# Minibinder variants against phosphoribosylpyrophosphate synthetase

The target is phosphoribosylpyrophosphate synthetase from the Bacteroidota/Chlorobiota group.

Target sequence: MYTYDTMVEALNGLKTRGYTLNFNIRQDHLACEDHDLYWHPEEFEIVEVHRFEGMTNPDDQSILYAIESTDGQKGVFVSAYGVYSDPVSDELMKKIHLSH

Starting binder sequence: PSLEEQVELLMEMVPKAKEKDFDRIIYLMLVIRARALDLKDKKEALSYLYRLISFLEEEAKKHPEDQAYDIEWMVARFKQDVKYIKSQ

Backbone model:
């Protein structure tokens, strides 16, 4: 089990372990626009979850997910707990929440 | 706080940041991203994102290489958000 003290250490640690693609949540898929990659819930698995405290409240958490596609590509996705820009599909949200 | 106030806070924190401060800065960046992407006016959203990108790119030049990486990582996230908004 890998553990990291900070988000920055986790990002660097995962990068050295091959998790180099950076994804964002977009409605019903994860997207890496720089590489034109779009992964729907059935196309990836969450293999690690790392939580870090954010600002001043206990509820202010940043969460880092290590993800692997079904074809073996590796990346990360970072979010603030419960903070999403668009309505997120139920399927994608269930997958993210089950990894917790 | 308003979105403008959060952007101003980020712009105050980054120049003063030490390594220990970046987890909090990344959290604030994630909140700002979500709020900017939620704006109905795409031009306003892009205006915030471009302003942040420009500021952060200049700040990365002023920091040691390891801290510049953290700032550049944030820039890359905002740049992907620009691509996303333009594709909508």
């Amino acid at each position: 089990m890998y553990t990291y003290d900070t988000m920055v250490e986790a990002l660097n640690g995962l990068k050295t372990r091959g998790y180099t693609l950076n994804f964002n949540i977009r409605q019903d898929h994860l997207a890496c626009e720089d590489h034109d990659l779009y992964w729907h819930p059935e196309e990836f698995e969450i293999v690690e979850v790392h939580r870090f405290e954010g600002m001043t409240n206990p509820d202010d958490q940043s969460i880092l997910y290590a993800i692997e596609s079904t074809d073996g590509q590796k990346g990360v996705f970072v979010s603030a707990y419960g903070v999403y820009s668009d309505p997120v599909s139920d399927e994608l949200m269930k997958k993210i929440h089950l990894s917790h | 706080p308003s979105l403008e106030e959060q952007v101003e806070l980020l712009m105050e924190m980054v120049p003063k940041a030490k390594e220990k401060d970046f987890d909090r800065i990344i959290y604030l960046m994630l909140v700002i991203r979500a709020r900017a992407l939620d704006l109905k006016d795409k031009k306003e959203a892009l205006s915030y994102l471009y302003r942040l990108i420009s500021f952060l790119e200049e700040e990365a030049k002023k920091h040691p290489e390891d801290q510049a990486y953290d700032i550049e990582w944030m820039v890359a996230r905002f740049k992907q958000d620009v691509k996303y908004i333009k594709s909508q």

All structures and effects on binding are computed estimates, and none has been tested experimentally.

## Ala76 to Ser and Arg77 to Gln

The mutant combining Ala76 to Ser and Arg77 to Gln, in binder helix 4, outperforms the starting design in predicted binding. Gln77 trades arginine's contact with target Asn22 for a hydrogen bond to target Asn24, while Ser76 brushes target Asn22 and Asp34. Neutral polar groups may suit this amide-rich patch, although neither mutation is isolated. Both are carried forward as the baseline.

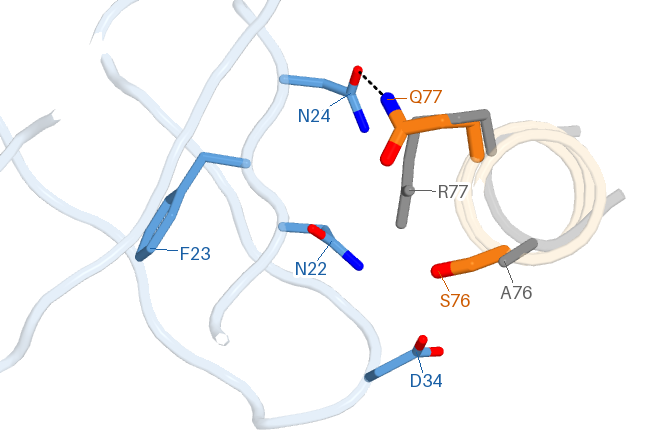
Arg77 to Gln and Ala76 to Ser, with old side chains gray, new ones orange, and target Asn22, Phe23, Asn24 and Asp34 blue. In every panel, a dashed line is a polar contact in that particular model; the text goes by what most predictions agree on, which may be fewer bonds.

## Asp70 to Glu

Versus the baseline, the Asp70 to Glu mutant is predicted to bind about equally well. The longer helix 4 side chain stays against target Val8 and adds a hydrogen bond to target Asn12, while binder Tyr27 loses contact with target Gly54 and Met55. These changes may offset each other. Asp70 is retained.

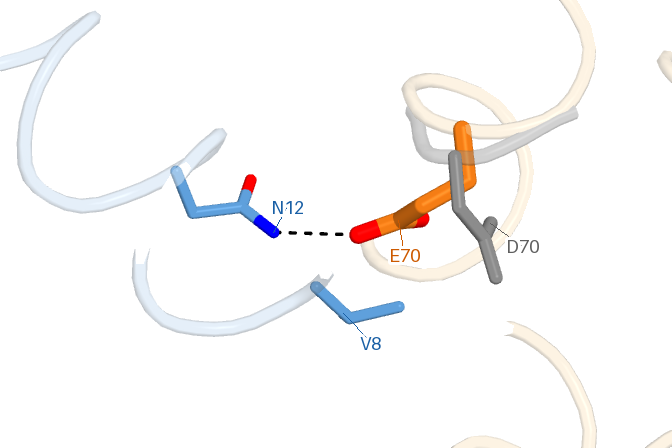
Asp70 to Glu beside target Val8 and Asn12.

## Tyr84 to Ile

The Tyr84 to Ile mutation severely hurts modeled binding and is dropped. Isoleucine still meets target Arg26 from helix 4, but lacks the hydroxyl that bonds to target Asp86. The salt bridge between binder Asp81 and target Arg26 also disappears, suggesting that tyrosine helps organize the surrounding polar network.

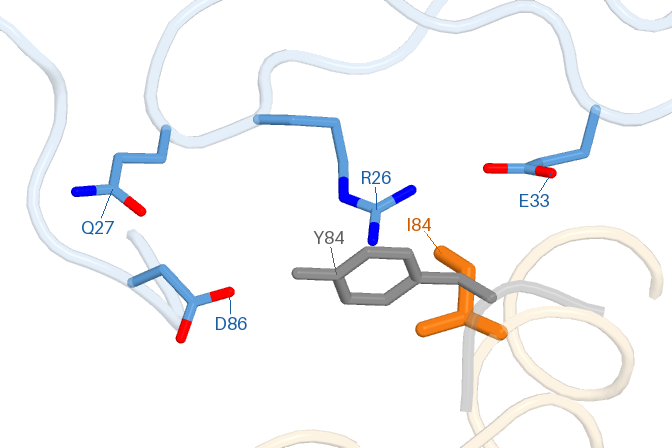
Tyr84 to Ile with target Arg26, Gln27, Glu33 and Asp86.

## Arg33 to Asp and Trp73 to Tyr

The model suggests that Arg33 to Asp with Trp73 to Tyr leaves affinity lower than before. In helix 2, Arg33 donates a hydrogen bond to target Asn24, whereas the short aspartate makes no lasting contact. That loss may outweigh any relief of repulsion from target Arg26. In helix 4, Tyr73 still rests against target Leu11 and Val78, but touches target Asn22 without tryptophan's hydrogen bond. Neither mutation is kept.

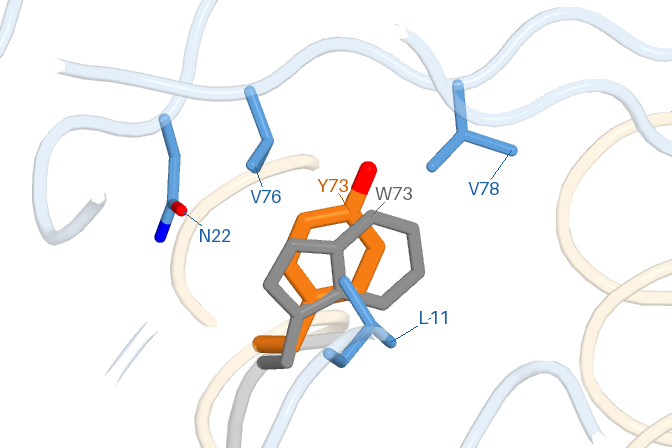
Trp73 to Tyr with target Leu11, Asn22, Val76 and Val78.

## Gln80 to His and Asp81 to Trp

With Gln80 to His and Asp81 to Trp in helix 4, the predicted hold on the target is far looser than the baseline's. Gln80 hydrogen-bonds to the backbone of target Asn22, Glu33 and Asp34; histidine bonds to target Arg26 instead. Trp81 gives up the salt bridge to that arginine and only grazes target Asn24. Either loss could account for the decline, and the baseline stands.

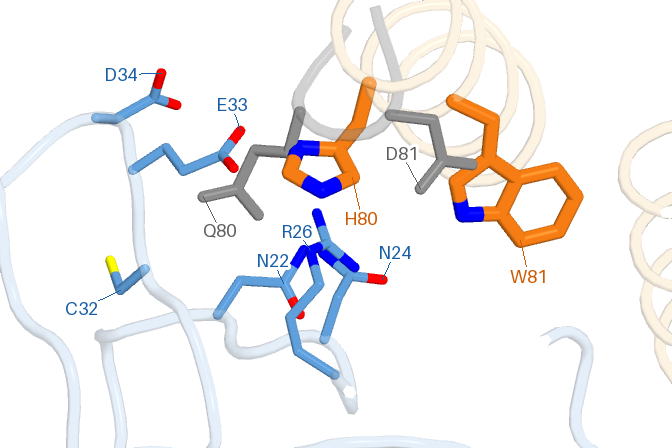
Gln80 to His and Asp81 to Trp near target Asn22, Asn24, Arg26, Glu33 and Asp34.

## Trp73 to Phe

The Trp73 to Phe mutant parallels the baseline in computed binding. Phenylalanine preserves the nonpolar contacts with target Leu11 and Val78 but cannot hydrogen-bond to target Asn22. An aromatic ring appears sufficient here, perhaps helped by a new bond from binder Ser76 to that asparagine. Trp73 stays.

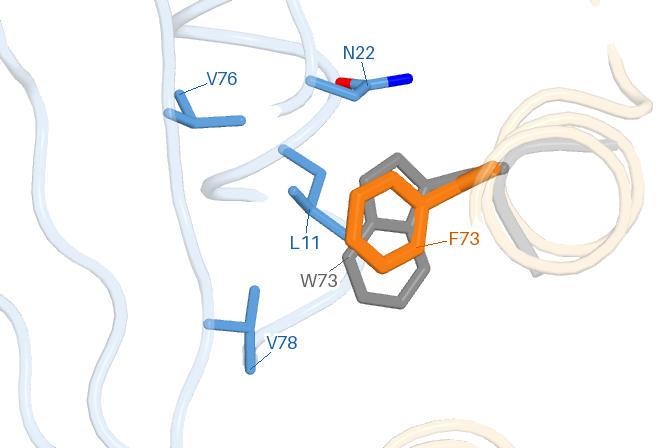
Trp73 to Phe with target Leu11, Asn22, Val76 and Val78.

## Asp23 to Tyr and Asp38 to Ser

The mutant carrying Asp23 to Tyr and Asp38 to Ser in helix 2 is expected to bind about as well as the baseline. Position 23 leaves target Thr6 and Met7 for target Phe52, Glu53 and Gly54, switching its backbone hydrogen-bond partner from Met7 to Gly54. Ser38 bonds to the backbone of target Ser85, while binder Tyr27 loses some packing. The exchanges seem to balance, and neither mutation is adopted.

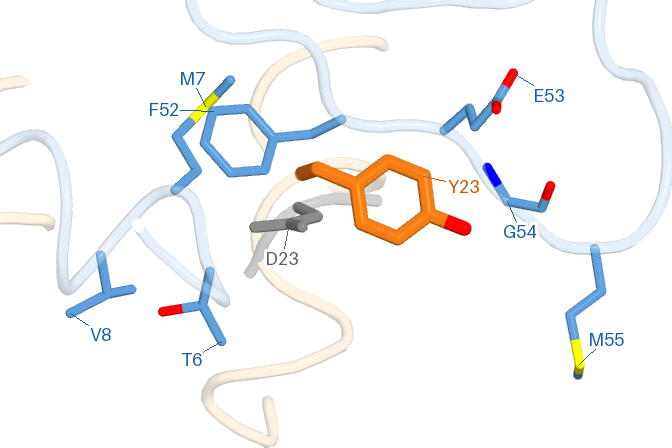
Asp23 to Tyr with target Thr6, Met7, Phe52, Glu53 and Gly54.

## Ile26 to Phe and Tyr69 to Asn

Together, Ile26 to Phe and Tyr69 to Asn are roughly neutral for predicted binding. In helix 2, Phe26 extends beyond target Met7 to target Val8 and Leu11. In helix 4, Asn69 loses tyrosine's contacts with target Leu11, Asn12 and Lys15. One ring may compensate for the other. The baseline is unchanged.

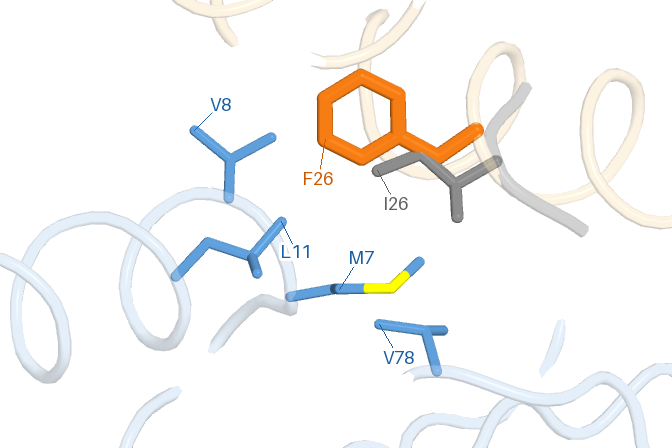
Ile26 to Phe with target Met7, Val8, Leu11 and Val78.

## Arg24 to Lys and Leu28 to Tyr

The model suggests that Arg24 to Lys with Leu28 to Tyr leaves affinity about where it was. On helix 2, position 24 shifts from target Met55 to target Gly54, and position 28 only skims that methionine with either side chain. Conserving the charge and altering a peripheral residue plausibly changes little. Neither is carried forward.

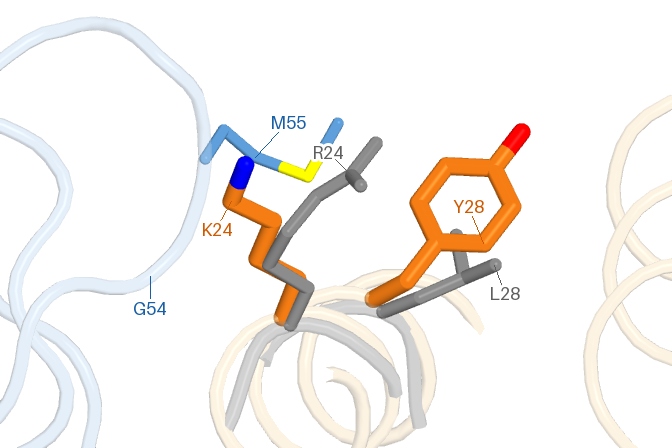
Arg24 to Lys and Leu28 to Tyr beside target Gly54 and Met55.

## Gln80 to Tyr

Judged against the baseline, the Gln80 to Tyr mutant's modeled hold is neither clearly firmer nor looser. Tyrosine loses glutamine's bonding pattern with the target backbone, but lies against target Asn22, Glu33 and Asp34 and forms hydrogen bonds with target Arg26 and Asp34. This alternative network seems an adequate substitute. Gln80 remains.

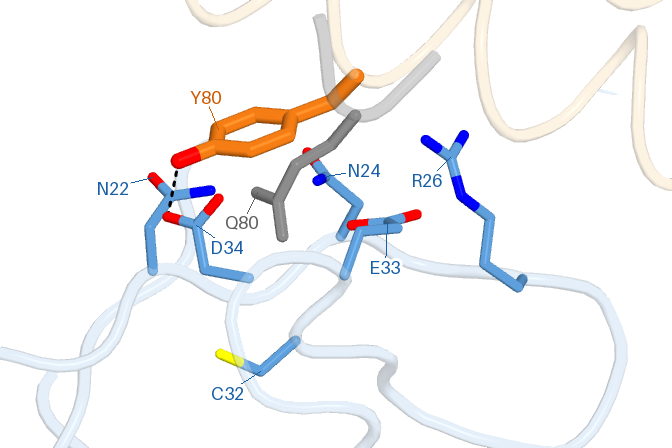
Gln80 to Tyr with target Asn22, Arg26, Glu33 and Asp34.

## Asp23 to Met and Tyr27 to Val

The mutant with Asp23 to Met and Tyr27 to Val greatly underperforms the baseline in predicted binding and is discarded. Met23 touches target Met7, Phe52, Gly54 and Asp60 but loses the backbone hydrogen bond. Binder Tyr27 spans target Gly54, Met55, Asp60, Gln61 and Ala80, whereas valine reaches only Asp60. Losing the broad ring from helix 2 is a likely cause, though the mutations are not separated.

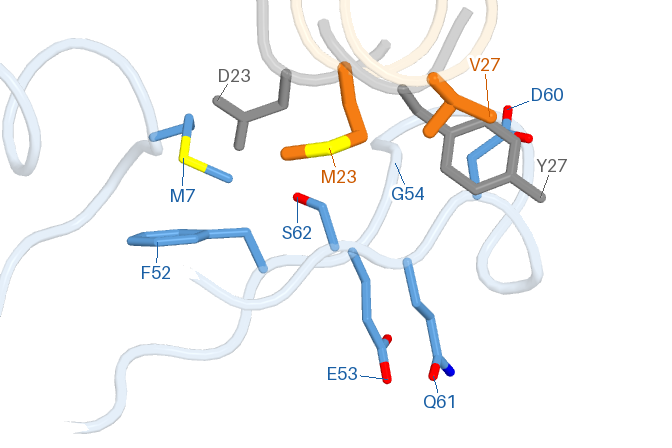
Asp23 to Met and Tyr27 to Val with target Met7, Phe52, Gly54, Asp60 and Gln61.

## Trp73 to Tyr

Versus the baseline, the single Trp73 to Tyr mutant is computed to bind about equally well and is not retained. The ring contacts target Leu11 and Asn22, losing the hydrogen bond to the latter and the contact with target Val78. This tolerance points to Arg33 to Asp as the probable liability in the earlier pairing.

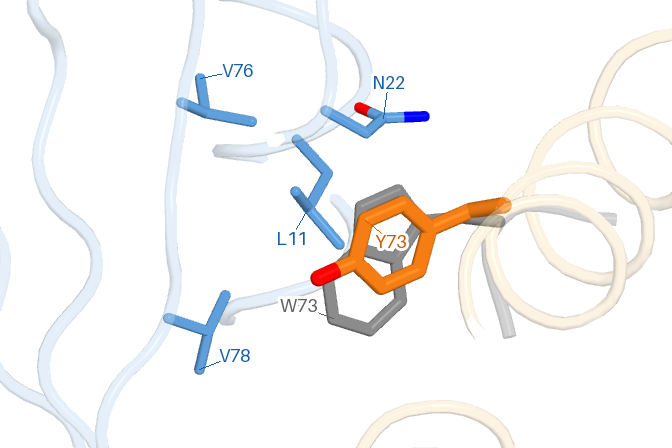
Trp73 to Tyr beside target Leu11, Asn22, Val76 and Val78.

## Tyr69 to Asn and Trp73 to Phe

Combining Tyr69 to Asn with Trp73 to Phe is about neutral for modeled binding. Asn69 keeps only a marginal contact with target Asn12, and Phe73 sits against target Leu11 and Asn22. With no added ring at binder position 26 to compensate, the packing of Tyr69 appears dispensable. The baseline stays in place.

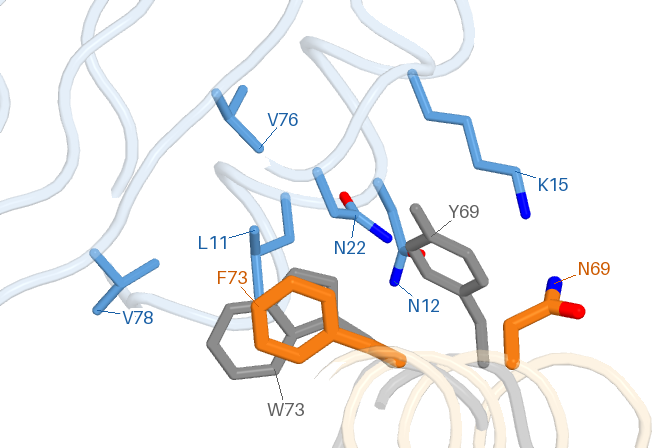
Trp73 to Phe and Tyr69 to Asn with target Leu11, Asn12, Lys15 and Asn22.

## Arg24 to Tyr

The model suggests that Arg24 to Tyr leaves affinity higher than before, and this mutant becomes the baseline. Position 24 moves from target Met55 to target Gly54, binder Glu19 gains contact with target Thr6, and binder Ser76 bonds to target Asn22, while binder Tyr27 sheds some packing. A flat ring may fit well over glycine's exposed backbone. However, lysine also reaches this glycine in a neutral mutant, so contacts alone do not explain the gain.

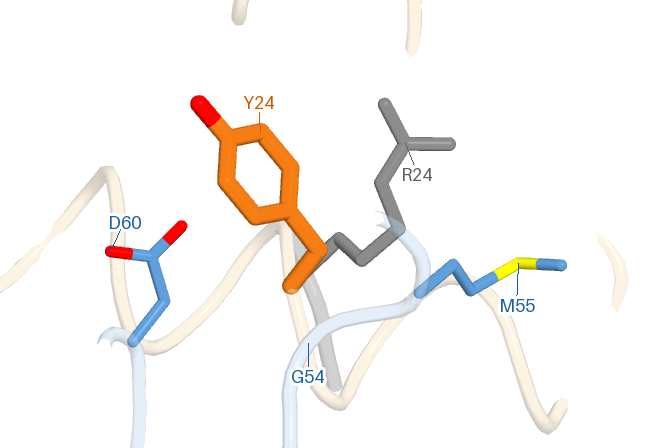
Arg24 to Tyr with target Gly54, Met55 and Asp60.

## Asp23 to Phe and Gln77 to Phe

Judged against the new baseline, Asp23 to Phe with Gln77 to Phe gives a looser predicted hold. Phe23 spreads over target Phe52 to Gly54 and Asp60 to Ser62, and Phe77 lies against target Asn22 and Asn24. The hydrogen bonds to the target's Met7 backbone and Asn24 are lost, and wider packing apparently fails to repay them. Neither mutation is kept.

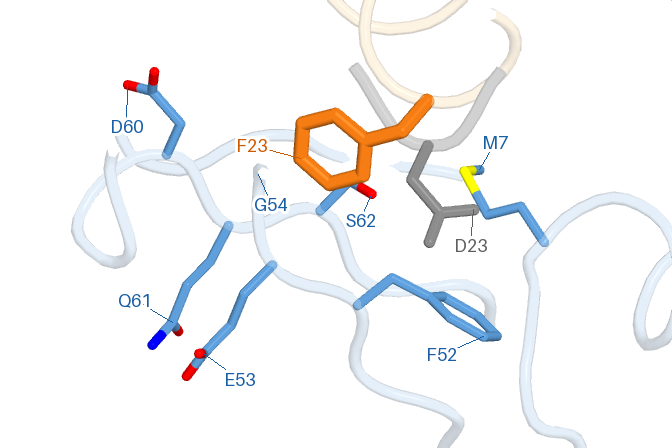
Asp23 to Phe with target Met7, Phe52, Gly54, Asp60 and Ser62.

## Asp81 to Lys

The Asp81 to Lys mutant falls far below the baseline in predicted binding and is rejected. Modeling yields no reliable bound arrangement, so its contacts cannot be described. The charge reversal presumably replaces the salt bridge to target Arg26 with repulsion.

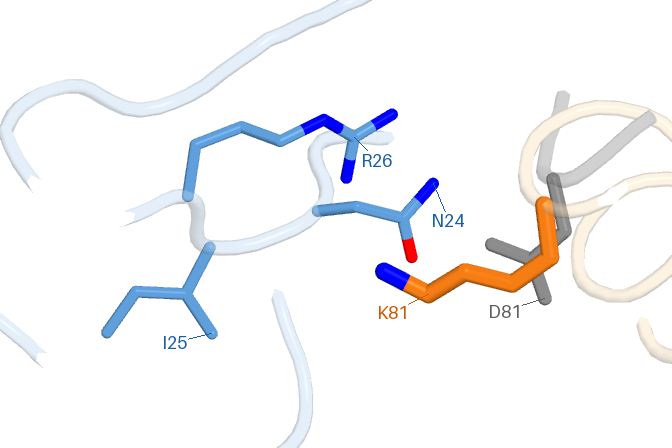
Asp81 to Lys with target Asn24, Ile25 and Arg26.

## Glu19 to Tyr and Ile26 to Tyr

Pairing Glu19 to Tyr with Ile26 to Tyr in helix 2 hurts computed binding. Tyr19 stays against target Val8 but loses glutamate's hydrogen bond to target Thr6. Tyr26 reaches target Met7, Val8 and Leu11, as phenylalanine does. The lost bond or a hydroxyl in this nonpolar patch could be responsible. Both mutations are dropped.

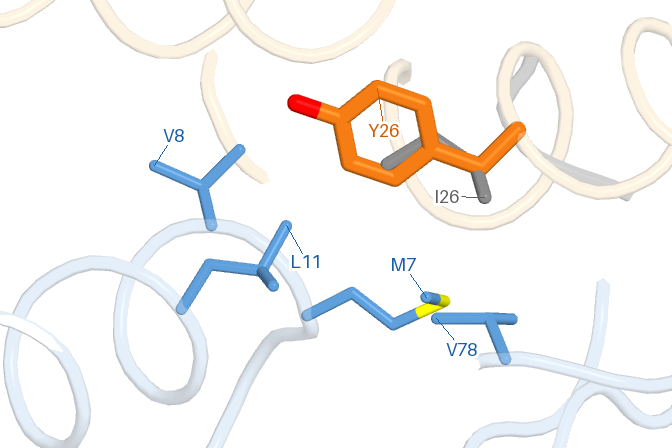
Ile26 to Tyr with target Met7, Val8, Leu11 and Val78.

## Arg24 to Tyr, Ala76 to Ser and Arg77 to Gln combined

The best design overall carries these three mutations. Its predicted binding is far better than the starting design's, and its interface is modeled with confidence.

Final binder sequence: PSLEEQVELLMEMVPKAKEKDFDYIIYLMLVIRARALDLKDKKEALSYLYRLISFLEEEAKKHPEDQAYDIEWMVSQFKQDVKYIKSQ

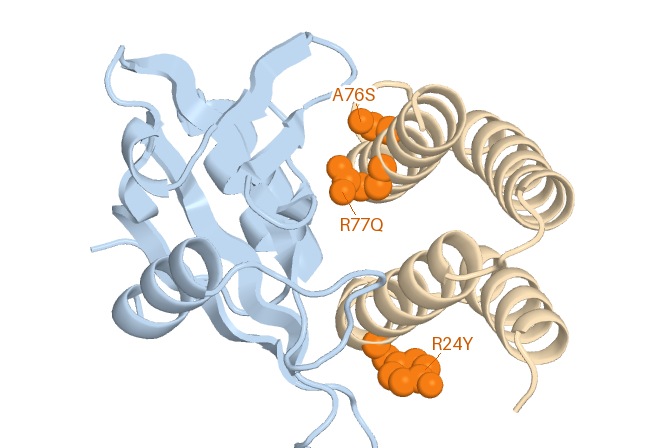
The final complex, with the target pale blue, the binder pale orange and side chains that differ from the start as orange spheres.

## What the target wants from a binder

The predictions favor an interface carried by binder helices 2 and 4. Around target Arg26, they favor acidic Asp81 with Tyr84 alongside; every mutant that loses this salt bridge fares far worse. Nearby, hydrogen-bonding side chains are preferred: binder Arg33 and Gln77 for target Asn24, Ser76 for target Asn22, and glutamine or tyrosine at position 80 for target Glu33 and Asp34.

The target's nonpolar Met7, Leu11 and Val78 are covered by binder Ile26, Leu30 and an aromatic residue at position 73, where tryptophan, phenylalanine and tyrosine perform similarly. Binder Tyr24 and Tyr27 are favored against target Gly54 and Asp60, respectively, while binder positions 69 and 70 tolerate the substitutions tried.

The predictions argue against lysine at binder position 81 and isoleucine at 84. Paired mutations also suggest avoiding an acid at 33, a small side chain at 27, and aromatic replacements that remove hydrogen bonds without supplying new ones.